User: What surface does this nanobody cover on its target, a winged helix-turn-helix domain-containing protein from Acidobacteriota?

Target: MDAMATVEEIGTAAGIVWRFLRAEGPATLTSTERSVSLPRSLVSMALGWLAREGKLVVEIGERSVHYSVTD

Starting nanobody: QVKLQQSGGGLVQPGGSLRLSCAASESISSAIALGWYRQAPGNQRELVATILISGRTYYADSVKGRFTISRDNAKNTVYLQMNNLEPGDTAVYYCNLLNDKGPPGFVQYWGQGTQVTVSS

This is the structural model for those sequences.
């Protein structure tokens, strides 16, 4: 079975990632994927979902990118 | 509260095979994801394989083609078949269950860990 995600899977992952970032953010992609125990590609798509909803805050530093969420 | 009981593992020569098992105390059919992670001394825990509720699977690049994750919902068990093992696969392996039914929203459960050692 290939690693391509469905819209439903991405939406579910977005909810999980949102709850994690709401509680523990700001966090990097690596820290987020490790903390929610989902593969990086699915977490990345979940972050994209949150960005499209206007809920994602991205802080770009020189060596890392940190994500957090708004209400 | 879900308890995950791991079995399998042990010492094997390079090129050998092992199958890890992880039996859950409750049904796994509604788990969002089941996964296997590993941690070698001095390293961060890394994802090895994930199987989603849909049946979709993901693998770390280092194990693709050699490891297969599978699930048996009737036995509430997730498996990791590890073939063509290499010394670099030596680690403690942990199973993980990600569930949407806990009081704080999402919860994770971890198995106790099992040692896999690949040495000649």

Expert: It covers the target's N-terminal loop, the helix face bearing Glu9, Thr12, Ile16 and Arg19, and the stretch from Arg34 to Leu42, including a loop at Ser37, Leu38 and Pro39. Numbering is sequential along each chain, with no antibody scheme. All structures and binding outcomes here are computed rather than measured.

User: With the starting design as the reference, is I32L+G55L+Y58F likely to harm binding?

Expert: Yes, it is predicted to be very harmful. In the reference, the binder's Ile32 rests on target Thr12 and Ile16, Gly55 has no lasting contact, and Tyr58 lies against target Ala3 and Pro39, hydrogen-bonding to the Ala3 backbone. Phenylalanine cannot make that bond, but the mutant has no reliable pose and no single mutation can be blamed.

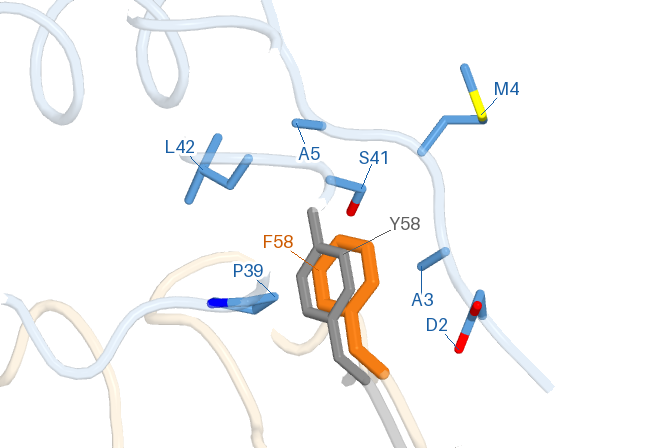
Y58F near target Ala3 and Pro39, with the old side chain gray, the new one orange and target residues blue. The close-ups each come from a single predicted structure, whose polar contacts are dashed; the text goes by what most predictions agree on, which may be fewer bonds.

User: How does P103S+F106W+Q108D affect the thermodynamic favourability of binding?

Expert: Predicted favourability drops sharply, and the binder's placement becomes uncertain. In the reference's CDR3, Pro103 has no regular partner, Phe106 touches target Ile16, and Gln108 hydrogen-bonds to target Ser37 and the Ser35 backbone. Aspartate is shorter and lacks glutamine's hydrogen-bond donor, which could matter, though the mutations are not separated.

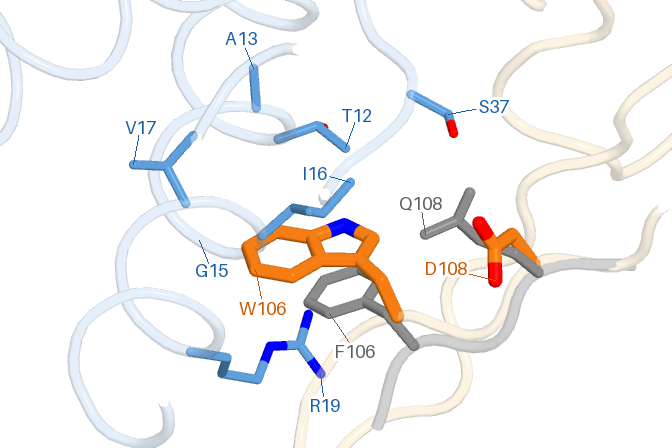
F106W and Q108D, overlaid on the reference pose, near target Ile16, Arg19 and Ser37.

User: Is binding worse or better with I32L+R56S?

Expert: Far worse, by prediction. The binder's Arg56 forms a salt bridge with target Glu9, lies along Ala3 to Ala5 and hydrogen-bonds to the Met4 backbone. Serine gives up that charge and reach, but position 32 changes too, and without a dependable pose the cause stays open.

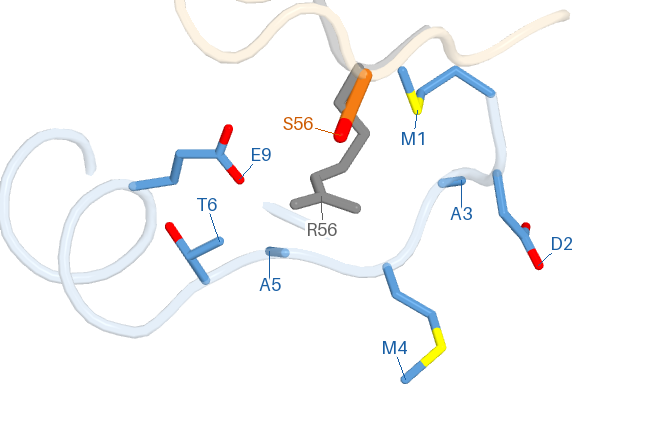
R56S, overlaid on the reference pose, near target Met4, Ala5 and Glu9.

User: Would you expect I32L alone to loosen the binder's hold?

Expert: Yes, the predicted hold loosens greatly, with no convincing pose. Leucine is as large as isoleucine but branches farther from the backbone, so in this setting it may fit differently against target Thr12 and Ile16. This mutation could by itself account for the other two losses that include it.

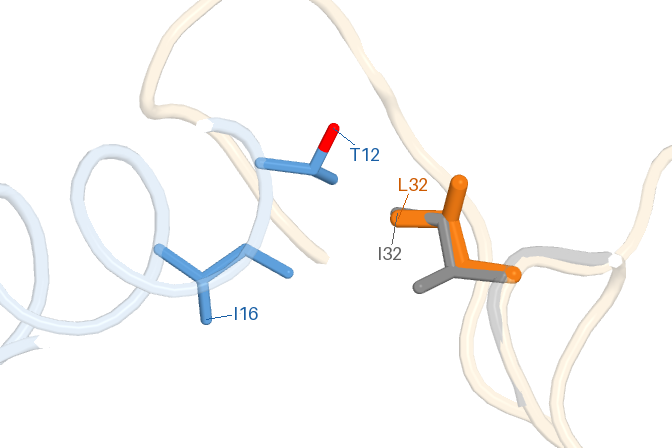
I32L, overlaid on the reference pose, beside target Thr12 and Ile16.

User: Is N96S likely to be harmful?

Expert: Yes, likely very harmful to binding. The binder's Asn96 only grazes target Ser37, yet the serine mutant cannot be placed with confidence. So faint a contact does not explain the result; perhaps asparagine supports the base of CDR3.

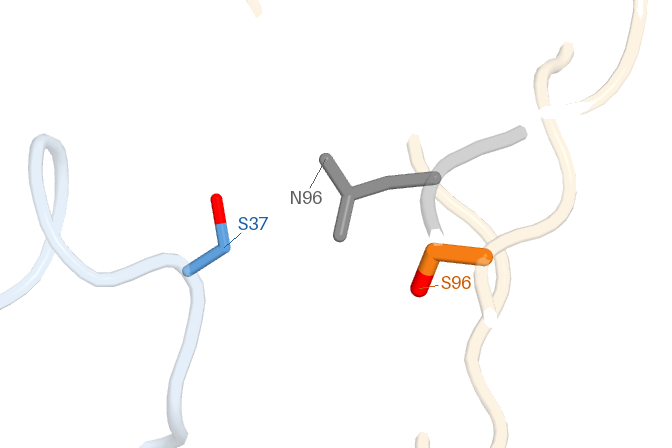
N96S beside target Ser37.

User: What does T50W+G55T do to the favourability of binding?

Expert: It goes down steeply in the prediction, leaving no trustworthy pose. The binder's Thr50 sits against target Pro39, where tryptophan may be too bulky. Gly55 has no stable target contact, but replacing it could strain CDR2, since glycine allows unusual backbone angles. Either mutation might be responsible.

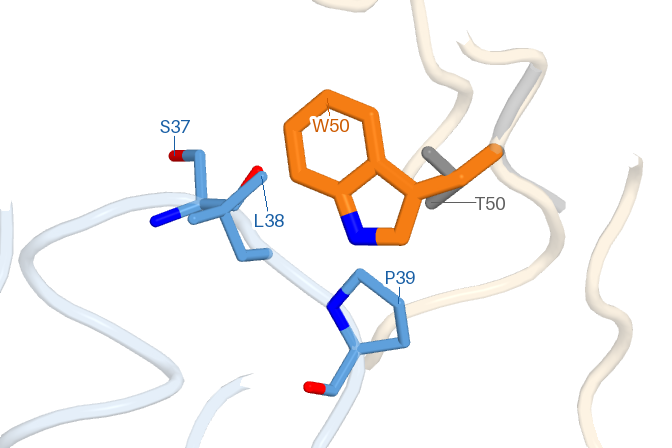
T50W, overlaid on the reference pose, near target Ser37, Leu38 and Pro39.

User: Is binding worse or better with R56S+P104F+F106W?

Expert: Better, as modelled, and this becomes the reference. The binder's Ser56 keeps the hydrogen bond to the target's Met4 backbone while losing the Glu9 salt bridge. Nearby, binder Ile53 and Ser54 gain contacts with Glu9, and Leu52 reaches target Ala5.

In CDR3, Phe104 leans on target Arg19 and makes a backbone hydrogen bond to it, where proline had no steady contact. Trp106 extends from target Ile16 to Arg19 and Val36. Broad rings plausibly suit these nonpolar surfaces, including arginine's hydrocarbon stem, though credit belongs to the set. R56S and F106W also appear in earlier losing mutants, so a combination's result need not apply to each member.

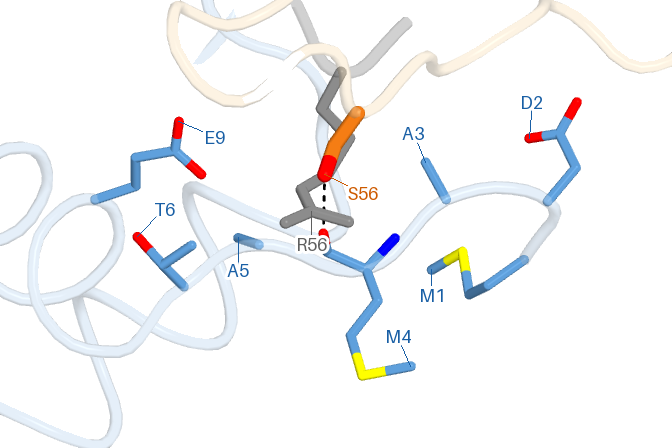
R56S near target Met4, Ala5 and Glu9.

User: Would you expect L52V+N96R+G105A to loosen the hold?

Expert: Yes, it is expected to loosen greatly, and no clear pose emerges. The binder's Leu52 fits among target Ala5, Glu9 and Leu42, which the shorter valine may fail to span. Asn96 and Gly105 only brush target Ser37 and Arg19, respectively, but arginine adds bulk and charge at a position already sensitive to serine.

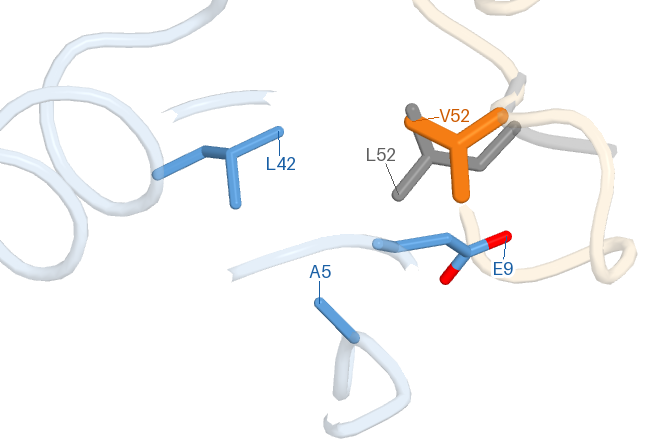
L52V, overlaid on the reference pose, among target Ala5, Glu9 and Leu42.

User: Is F104Y+G105W+W106L likely to harm binding?

Expert: Yes, likely harmful. The binder's Leu106 keeps only target Ile16, losing tryptophan's contacts with Arg19 and Val36. Tyr104 loses the packing and backbone hydrogen bond at Arg19, and Trp105 hardly meets that residue, just like glycine before it. Reduced coverage of this patch probably explains the decline, and a large ring one position over does not appear to compensate.

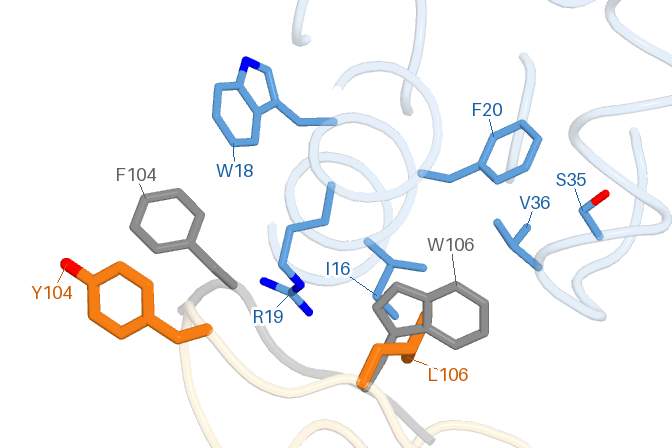
W106L and F104Y near target Ile16, Arg19 and Val36.

User: How is the favourability of binding affected by I53Q+D100P?

Expert: It is predicted to rise, and both mutations enter the reference. The binder's Gln53 keeps the backbone hydrogen bond to target Glu9 but loses isoleucine's packing. Asp100, which pairs with target Arg19 in the starting design, by now only skims Thr12, and Pro100 has no persistent contact. The contacts do not explain the gain, although proline may stiffen CDR3 in a useful shape.

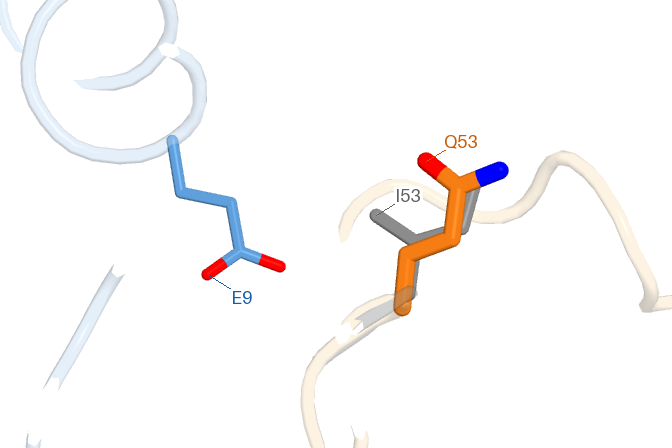
I53Q beside target Glu9.

User: Is binding worse or better with Y58I?

Expert: The prediction is worse. The binder's Tyr58 touches both target Ala3 and Pro39, whereas isoleucine reaches only Pro39. This single mutation suggests that nonpolar character is not enough here, and that the ring's length or flat shape helps.

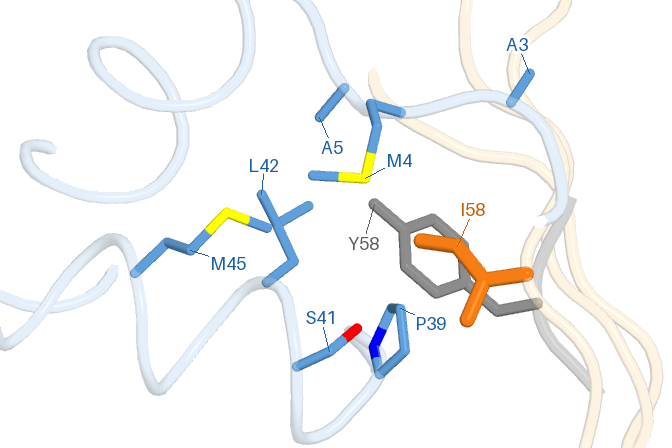
Y58I near target Ala3 and Pro39.

User: Would you expect Q53N+Y58S+F104Y to loosen the hold?

Expert: Yes, the modelled hold loosens. The binder's Asn53 loses the backbone hydrogen bond to target Glu9. Ser58 keeps target Pro39 and gains a hydrogen bond to Asp2, but leaves Ala3, as isoleucine does. Tyr104 preserves the backbone bond to target Arg19. The contacts point toward positions 53 and 58, without separating them.

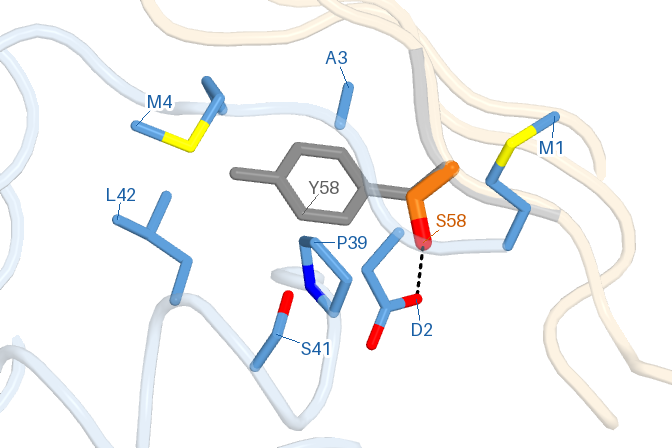
Y58S near target Asp2, Ala3 and Pro39.

User: Is I32L likely to be harmful in the current reference?

Expert: No, here it is likely beneficial, and it is carried forward. The binder's Leu32 trades target Thr12 and Ile16 for Glu9 and Leu38, bridging the helix and the loop. Binder Pro100 now rests on target Thr12, Leu98 on Ser37, and Phe104 on Gly15. The same mutation is predicted to be very harmful in the starting design, so the intervening CDR2 and CDR3 mutations apparently create a setting that suits leucine.

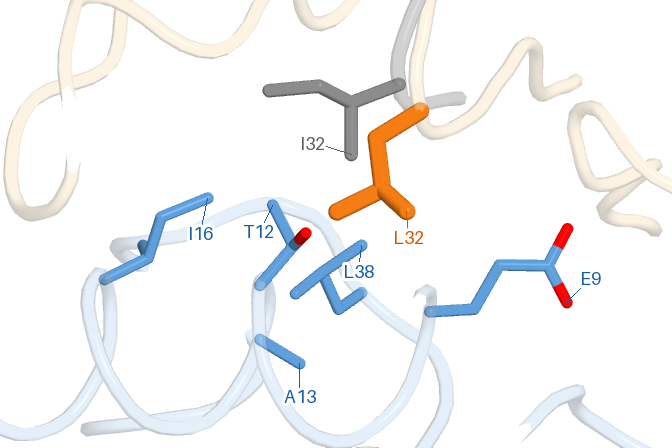
I32L among target Glu9, Thr12, Ile16 and Leu38.

User: How does T50S+S54T+Y58W affect the favourability of binding?

Expert: Computed favourability falls a long way, and the pose is unresolved. In the reference, the binder's Thr50 touches target Pro39, Ser54 hydrogen-bonds to Glu9 through backbone and side chain, and Tyr58 covers Ala3, Pro39 and Ser41. Each mutation keeps its chemical class but changes shape. An extra methyl at 54 or a larger ring at 58 could crowd the fit.

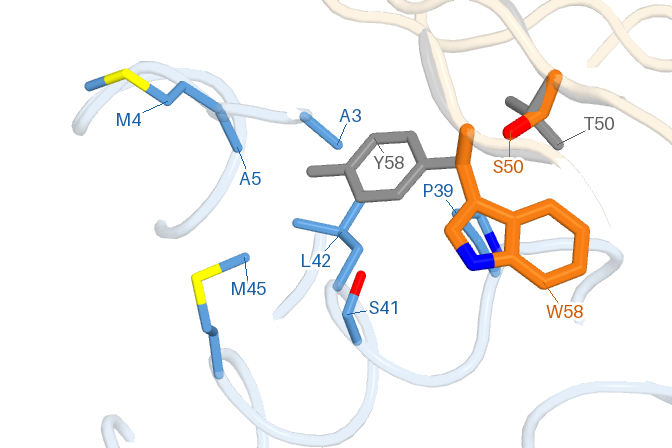
Y58W and T50S, overlaid on the reference pose, near target Ala3, Pro39 and Ser41.

User: Is binding worse or better with G55F+Y58N+N96D?

Expert: Much worse in the prediction, and the binder shifts. Its Asn58 loses tyrosine's contacts with target Ala3, Pro39 and Ser41, Asp96 loses the faint touch on Ser37, and Phe55, like glycine, finds no partner. Binder Tyr37 and Leu98 also stop packing against target Ser37, and Gln44 loses its hydrogen bond to target Arg34. The disruption spreads well beyond the mutations, with no single cause identifiable.

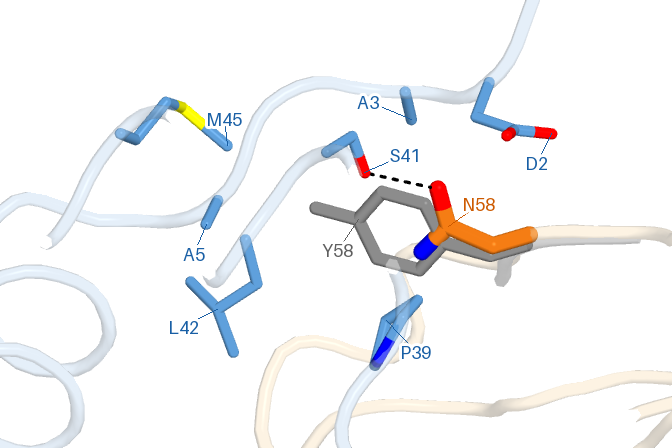
Y58N near target Ala3, Pro39 and Ser41.

User: Would you expect T50G+N99D+K101R to loosen the hold?

Expert: No, it is predicted to tighten it, giving a new reference. The binder's Gly50 gives up target Pro39, and positions 99 and 101 have no consistent target contact before or after. Elsewhere, binder Leu32 adds target Thr12 and Ala13, Leu98 exchanges Ser37 for Ile16, and Phe104 leaves Gly15 and Trp18. The gain may be indirect, with the leucines settling more closely onto the helix, but no mutation can be singled out.

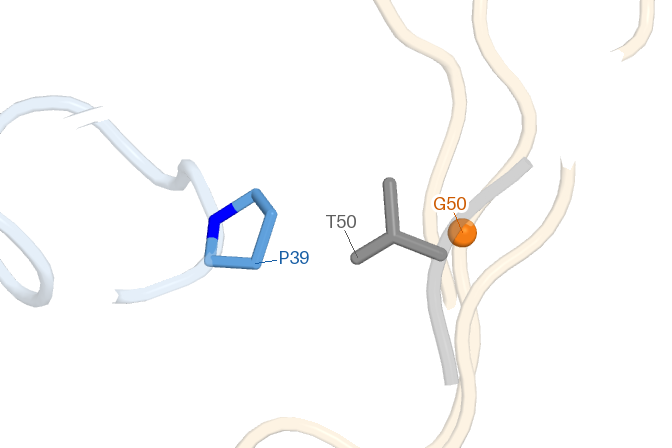
T50G beside target Pro39.

User: Is L52H+P100W+W106V likely to harm binding?

Expert: Yes, likely very harmful, with no credible pose. Histidine puts a polar ring where the binder's Leu52 meets target Ala5, Glu9 and Leu42. Tryptophan adds bulk where Pro100 rests on target Thr12. Valine is probably too small to replace Trp106 across target Ile16, Arg19, Phe20 and Val36. Any of these could contribute.

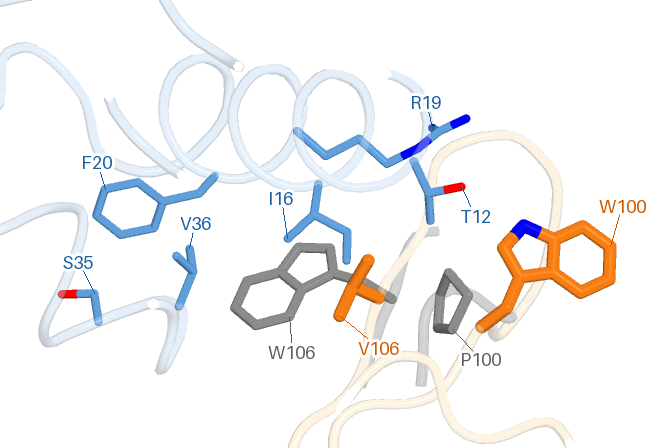
W106V and P100W, overlaid on the reference pose, near target Thr12, Ile16, Arg19, Phe20 and Val36.

User: Which design comes out best overall?

Expert: The one carrying I32L+T50G+I53Q+R56S+N99D+D100P+K101R+P104F+F106W. It is predicted to bind far better than the start, with a confidently modelled interface.

Final nanobody: QVKLQQSGGGLVQPGGSLRLSCAASESISSALALGWYRQAPGNQRELVAGILQSGSTYYADSVKGRFTISRDNAKNTVYLQMNNLEPGDTAVYYCNLLDPRGPFGWVQYWGQGTQVTVSS

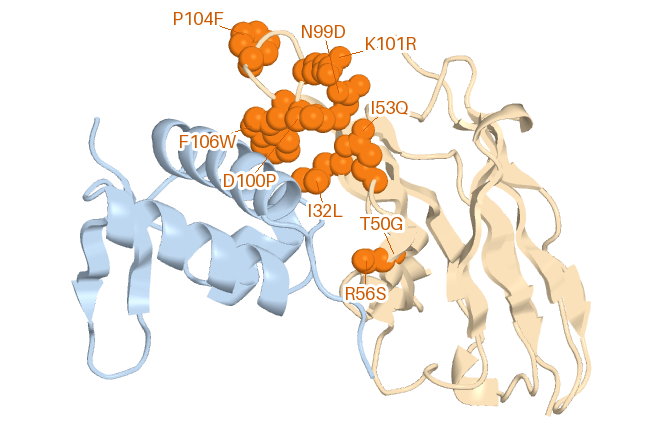
The whole final complex, with the target pale blue, the binder pale orange and side chains that differ from the start as orange spheres.

User: What does this target want from a binder?

Expert: The predictions favor nonpolar coverage of the target's helix face and neighbouring loop. On the binder, that means tryptophan at 106 across target Ile16, Arg19, Phe20 and Val36, leucine at 98 on Ile16 and Leu38, and proline at 100 on Thr12. Leucine at 32 joins them only once the surrounding loops suit it. Binder Leu52 covers target Ala5 and Leu42, while Leu47 and Tyr58 meet Pro39.

Hydrogen bonds complete the interface: binder Gln53 and Ser54 to target Glu9, Ser56 to the Met4 backbone, Gln44 to Arg34, Tyr37 to the Ser37 backbone, and Gln108 to Ser35 and Ser37. Neither starting salt bridge appears necessary.

The predictions argue against replacing the binder's Tyr58 or Asn96. With less certainty, because these mutations come only in combinations, they also disfavor shrinking Trp106, putting bulk at 50, or changing Leu52 or Gly55.